# Fitting a minibinder to a DeoR family regulator

An exposed protein strand poses a chemical problem: its backbone groups can hydrogen bond to water as well as to a binder, so a partner must replace those bonds while also suiting the side chains around them. Here the target was a DeoR family transcriptional regulator from Lactobacillaceae, and the binder had 63 residues. All structures and effects below were predicted from a structural model and, though likely, remain unverified.

Target sequence: MKAIGIQHRRERILTLLEQQSPLAVSNLVQTLGVSDETVRHDLAILAKQGIVAKRYGQAELLPTATLPPVAARETTESEAKQAIAQAALALITPQMHTIGLDQGSTTALVAQGLSQFHEKTIVTRSLLSLIALKDGDNAFYTPGGYYNVDDMAFQNQNRDAMSDLQLDISFFGSSGVKNRQGTCSSSFTDAEAKQQMHQQSTLTVALLDHTKFEQTSLIAVTPFDQFDYLITDAQTDSTTLAELRQLTHVIVTKSEA

Starting binder: SDYITVSFRVRKTRFIFVFEFREDAENFARAVRELFAKKPKEDDDTKFIFELLSKFTKQLRKQ

Predicted structure:
Amino acid sequence: MKAIGIQHRRERILTLLEQQSPLAVSNLVQTLGVSDETVRHDLAILAKQGIVAKRYGQAELLPTATLPPVAARETTESEAKQAIAQAALALITPQMHTIGLDQGSTTALVAQGLSQFHEKTIVTRSLLSLIALKDGDNAFYTPGGYYNVDDMAFQNQNRDAMSDLQLDISFFGSSGVKNRQGTCSSSFTDAEAKQQMHQQSTLTVALLDHTKFEQTSLIAVTPFDQFDYLITDAQTDSTTLAELRQLTHVIVTKSEA
Amino acid sequence: SDYITVSFRVRKTRFIFVFEFREDAENFARAVRELFAKKPKEDDDTKFIFELLSKFTKQLRKQ
Repeated sequence: MKAIGIQHRRERILTLLEQQSPLAVSNLVQTLGVSDETVRHDLAILAKQGIVAKRYGQAELLPTATLPPVAARETTESEAKQAIAQAALALITPQMHTIGLDQGSTTALVAQGLSQFHEKTIVTRSLLSLIALKDGDNAFYTPGGYYNVDDMAFQNQNRDAMSDLQLDISFFGSSGVKNRQGTCSSSFTDAEAKQQMHQQSTLTVALLDHTKFEQTSLIAVTPFDQFDYLITDAQTDSTTLAELRQLTHVIVTKSEA
Repeated sequence: SDYITVSFRVRKTRFIFVFEFREDAENFARAVRELFAKKPKEDDDTKFIFELLSKFTKQLRKQ
């Protein structure tokens, strides 16, 4: 309850800064209805995370806090992502009817492969996964309402509609996880969506190519030991693999063709 | 729960959008009908789906 309230307050700060940046601390205090010390504490945490800068009584949203566009990330390490997506598809059994797909380029490649399946229900908020059109007789369920350009993903205002869904297996991407013990995001909205889908899923699979272990992200989402599987490509170094195997069941893809 | 769906098909794939609010669902359904009525002879489904999905949500960010 208290932790949820703190997360909600910090998300409100970021929303206000997205509308107007820089923004005076006094305006944040007035708008949020909390003490100056509370706002300054939240800003200090966000600044330590590299999301905002504090300058002369103002807060400014830093450009480096935003992820690159998902489309640009889609072209990075395409061969590794293809191998991971193929390994992910192999985990789907005929008895699994409901499939969750996180936002991101690797999960979009999973969506592309689902064209070989029929009568599956895919739940995703990802535009890239929805664009992966196929001839299969499948259905895509997506929240309507808002579209988040940075995540290239749809969301409901309250997310209650999608929270009742039961998923047989779900596939999760991540931003960089260097010096982290789980999947990560640089967006609080995306982090919350990942956590919700994880809670709805019988089997959970993390999809991380080798480059994710060399990059750092701000928001910890789901510990690695809370995933049933983690799929990574053959370029992930052996020290990293040994550490991951202490936490979860690691699947390493075969070398590229 | 009292959620409203708007569904449509592109090729063999069915898309089902789940809305919290009737006005949003009605606006989206209207936009879907209009876009299908204007669909070009060229079958660029990727561009068509992108335009449909990005244009008719309640809140869009400038790219």

In the starting model, the binder's second strand paired with the target's backbone from N138 to G144. The loop after it met target N156 to R159, and the second helix lay against target L127, L130, L133, Y147 and F154. Each step was compared with the reference, the best design up to that point. Mutations always refer to the binder.

## The paired strand and its neighbours

The first step combined K12D and E20F, and the predicted effect was strongly negative. Binder E20 had hydrogen bonded to the backbone of target Q157, N158 and R159, whereas phenylalanine, whose side chain cannot make such bonds, only rested against R159. D12 also placed a negative charge near target D137. Either mutation could have been responsible.

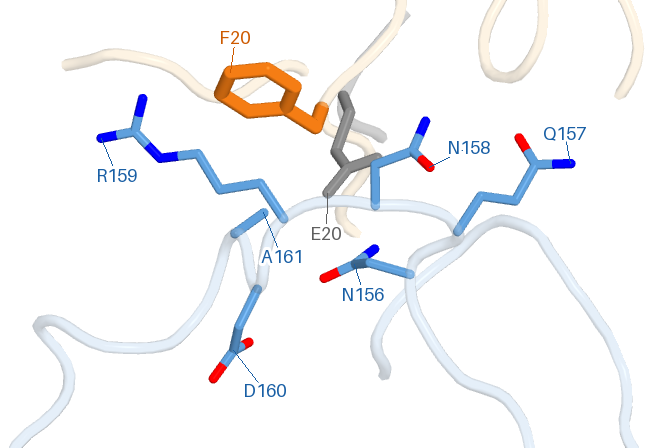
E20F beside target N156 to A161, with the old side chain gray, the new one orange and target residues blue. Each close-up shows one of several predicted models, with close polar atoms joined by dashes; the text follows the consensus of the predictions, so the two can differ.

Together, S1E, F15Y and E20Q were predicted to be neutral. Binder position 1 stayed clear of the target, while Y15 kept the contacts with target L130 and L133 and added F140. Q20 retained only the bond to the target's N158 backbone, suggesting that the full glutamate network was dispensable.

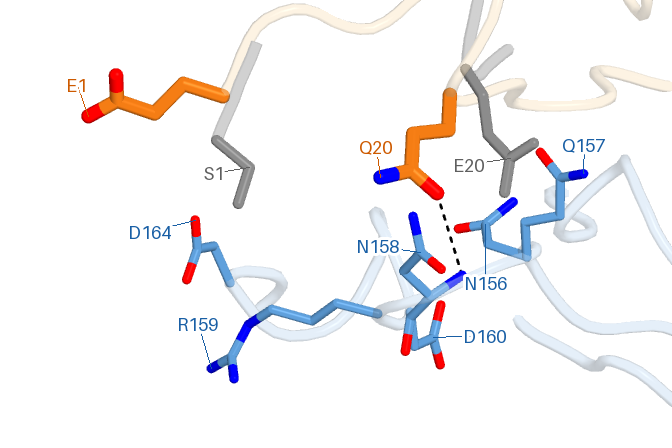
E20Q and S1E, shown with target N156 to D160 and D164.

With F50K and T57I, the design became more likely to bind, by the model, and replaced the reference. Binder F50 had only grazed target I131; in the slightly or more broadly rearranged complex, lysine lay against both L67 and I131, as its long hydrocarbon stem allows. I57 kept threonine's contacts with target Y147 and F154 and reached L127. Exchanging a hydroxyl for hydrocarbon plausibly suited this nonpolar patch, although neither mutation was tested alone.

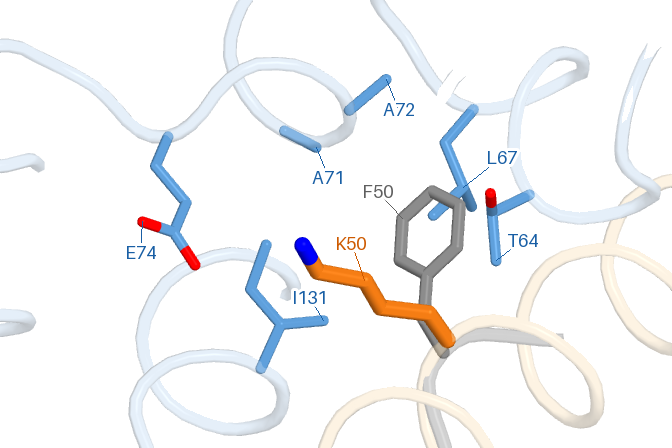
F50K with target T64, L67, A71, A72, E74 and I131, the old binder laid onto the new pose.

Y3M, E51S and R61K left the prediction essentially unchanged. Methionine loosened binder position 3's contact with target A161, position 51 remained unengaged, and lysine brushed target V149 as arginine had. These positions appeared peripheral.

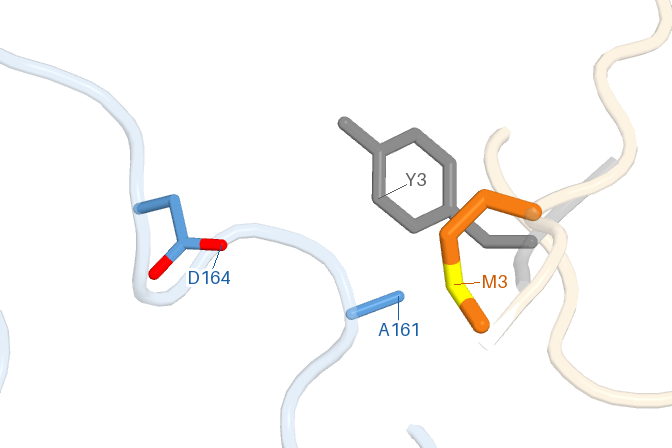
Y3M near target A161 and D164.

The next step, R11N, I16Q and F21L, also had a neutral predicted effect. Binder R11's salt bridge to target D135 disappeared, but K12 and T13 gained hydrogen bonds to that residue, perhaps compensating. Q16 preserved the backbone pairing with target F140 and T142 and added a bond to Y141. L21 gave up only faint contacts.

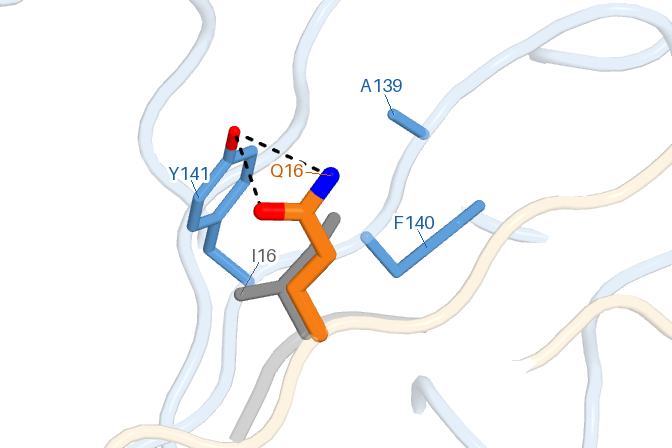
I16Q beside target A139, F140 and Y141.

F17Q, D24L and L53K made the design far less likely to bind, by the model, which could no longer place it reliably. Binder F17 had rested on target T142, D24 had skimmed G145, and L53 had nestled among L127, L130 and F154. Burying a lysine charge in that hydrophobic cluster was a plausible cause, but losing the aromatic ring at 17 or the charge at 24 may also have mattered.

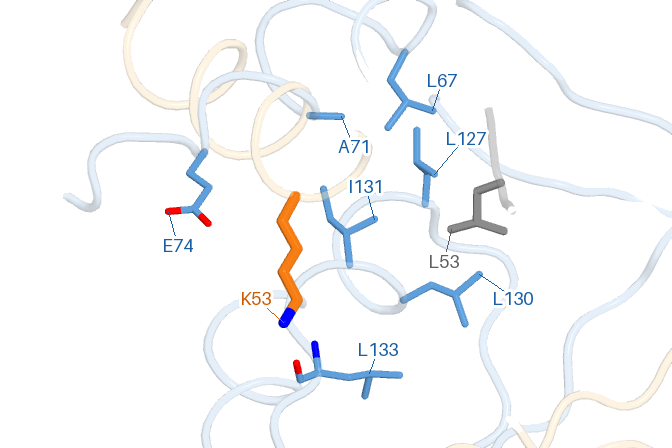
L53K with target L67, A71, E74, L127, L130, I131 and L133, the variant laid onto the earlier design's pose.

K12L alone made no appreciable difference to the prediction. Leucine leaned on target D137 just as lysine had, so a positive charge seemed unnecessary there.

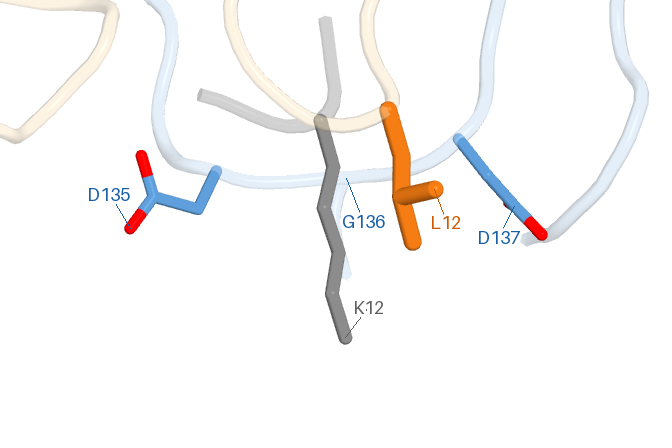
K12L next to target D135, G136 and D137.

For K12G, I16T and S54D, the predicted effect was negative. Glycine weakened the contact with target D137, while T16 kept the strand pairing. Binder S54 had hydrogen bonded to target T66; aspartate instead bonded to T64 and touched L62 and P63 as the binder moved. The new contacts did not explain the decline, though a more flexible loop at G12 might have contributed.

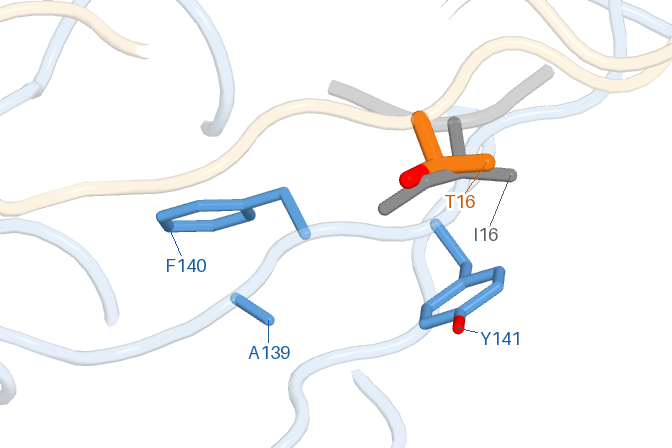
I16T beside target A139, F140 and Y141.

## The second helix and the surrounding loops

By the model, S54E was about as likely to bind as the reference. The bond to target T66 was lost and the binder repositioned, with its Y3 gaining a bond to the backbone of target A161. The serine's bond was apparently not essential.

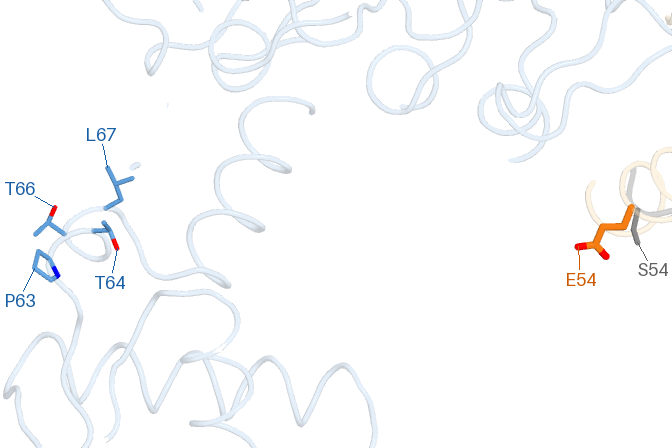
S54E near target P63, T64, T66 and L67.

The predicted effect of F21S was negligible. The ring had only skirted target Q157 and N158, and serine made no lasting contact. As with leucine earlier, removing the ring seemed to cost little.

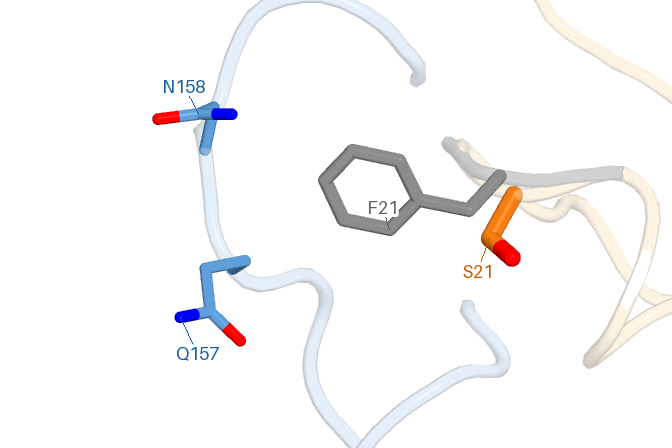
F21S near target Q157 and N158.

Y3R, K12W and L53I together were neutral in the model. R3 formed a salt bridge with target D164 and bonded to the A161 backbone, while W12 made only glancing contact around D137. I53 held target L127 and F154 but lost L130, and in the altered pose binder I57 lost L127. Gains may have offset losses, with isoleucine preserving the hydrophobic character of position 53.

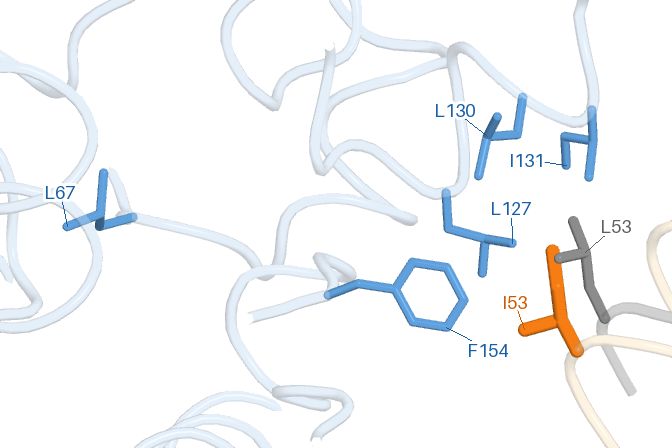
L53I with target L67, L127, L130, I131 and F154.

S1P, E51Q and L60V again left the design about as likely to bind, by the model. Binder positions 1 and 51 stayed away from the target. L60 had covered target G145, Y146, Y147 and F154, which the shorter valine scarcely reached, so that coverage appeared expendable.

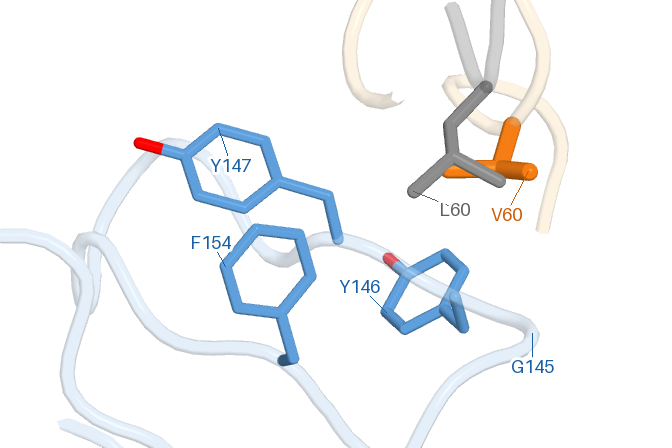
L60V near target G145, Y146, Y147 and F154.

D45L had a large positive predicted effect and became the reference. Binder D45 had sat close to target D135, one negative charge beside another. Leucine instead settled against target L133, K134 and D135, and binder K12 gained a backbone hydrogen bond to D135 and contact with G136. The benefit could be assigned to this single mutation, and probably came from relieving repulsion while adding nonpolar contact.

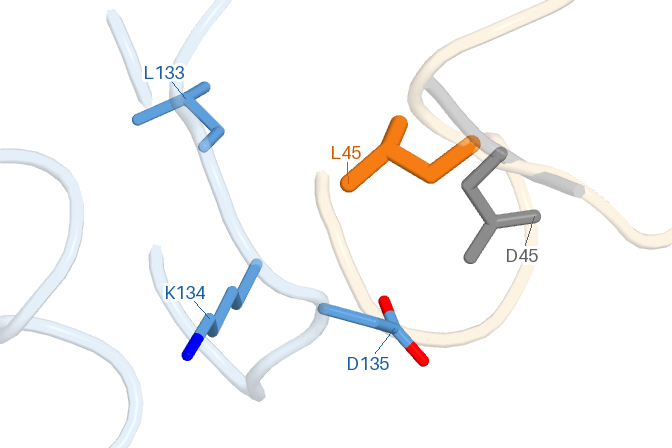
D45L beside target L133, K134 and D135.

T46S did not move the prediction appreciably. Threonine had lightly touched target I131 and L133, and serine brushed only I131, so the missing methyl group seemed to have contributed little.

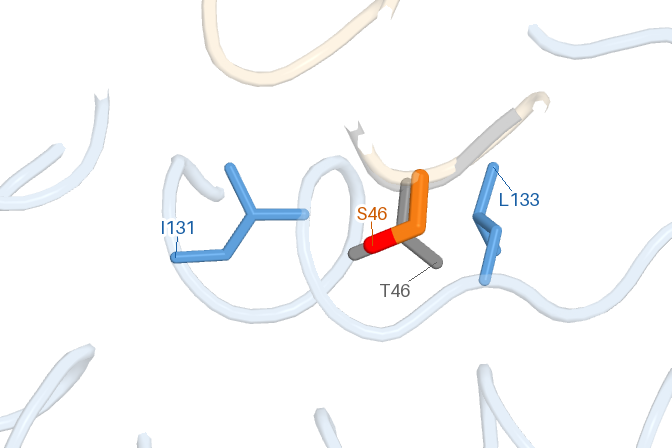
T46S near target I131 and L133.

## Contacts at the rim of the interface

Combining D2N, E20P and E51H made binding less likely, by the model. Previously unengaged positions made new contacts, N2 with target R159 and H51 with target P63. Proline, however, gave up glutamate's bonds to the target's Q157 to R159 backbone, leaving a bond to R159 through its own backbone. Binder K12 also lost its hold on target D135. The results at position 20 were consistent with a preference for polar side chains, although no step isolated it.

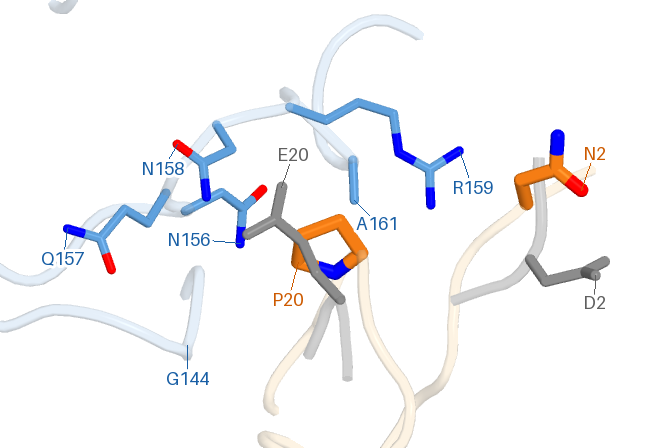
E20P and D2N, shown with target G144, N156 to R159 and A161.

The predicted effect of A31L, T46S and F56Y was positive, and all three entered the reference. Tyrosine kept phenylalanine's contact with target F154 and added a hydrogen bond to the G145 backbone, presumably through its hydroxyl. S46, neutral when tested alone, still grazed target I131. L31 made no lasting target contact but might have supported the binder's fold. The tyrosine bond was therefore an attractive but unproven explanation.

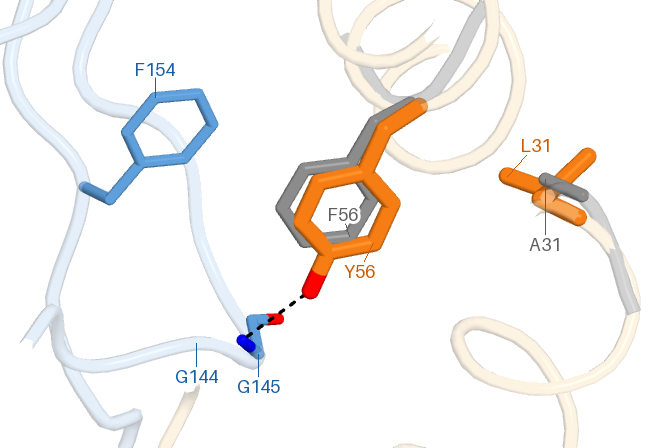
F56Y and A31L, shown with target G144, G145 and F154.

I4L, S54E and K58E produced no clear predicted change. Binder position 4 remained outside the interface. E54 abandoned serine's bonds to target P63 and T66 and its contact with L67, while E58 lost lysine's contact with T66. This edge again seemed to contribute little.

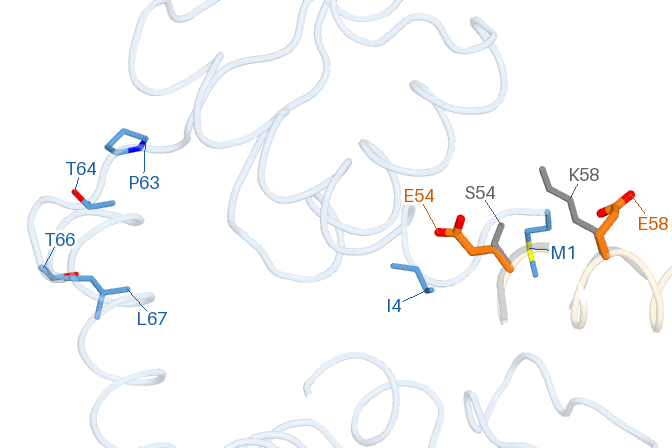
S54E and K58E, shown with target M1, I4, P63, T64, T66 and L67.

## What the target favored

The best design carried A31L, D45L, T46S, F50K, F56Y and T57I. By the model, it was far more likely to bind than the starting design, and its interface was predicted with confidence.

Final binder: SDYITVSFRVRKTRFIFVFEFREDAENFARLVRELFAKKPKEDDLSKFIKELLSKYIKQLRKQ

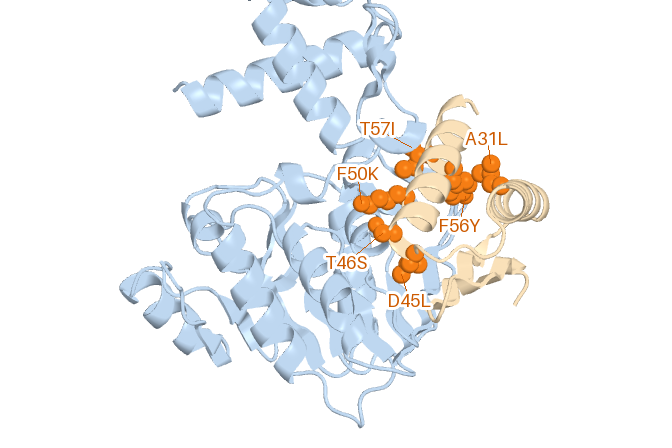
The final complex, with the target pale blue, the binder pale orange and side chains that differ from the start as orange spheres.

The predictions favored a strand at binder positions 13 to 18, paired with the target's backbone from G136 to G144, with aromatic side chains at 15 and 17. Beside it, they favored hydrophobic helix residues at 53 and 57 against the target patch formed by L127, L130, Y147 and F154. The clearest preference was for leucine over aspartate at 45, beside target L133 to D135. With less certainty, they favored lysine at 50 against target L67 and I131, tyrosine at 56 bonding to G145, and glutamate or glutamine at 20 facing the loop around N158.

Binder positions 1, 3, 21, 51, 58 and 60 tolerated substitution, as did 54 when given glutamate. The predictions argued most directly against negative charge at 45. From combined mutations, they also counselled caution with lysine at 53, glutamine at 17, phenylalanine or proline at 20, and aspartate or glycine at 12.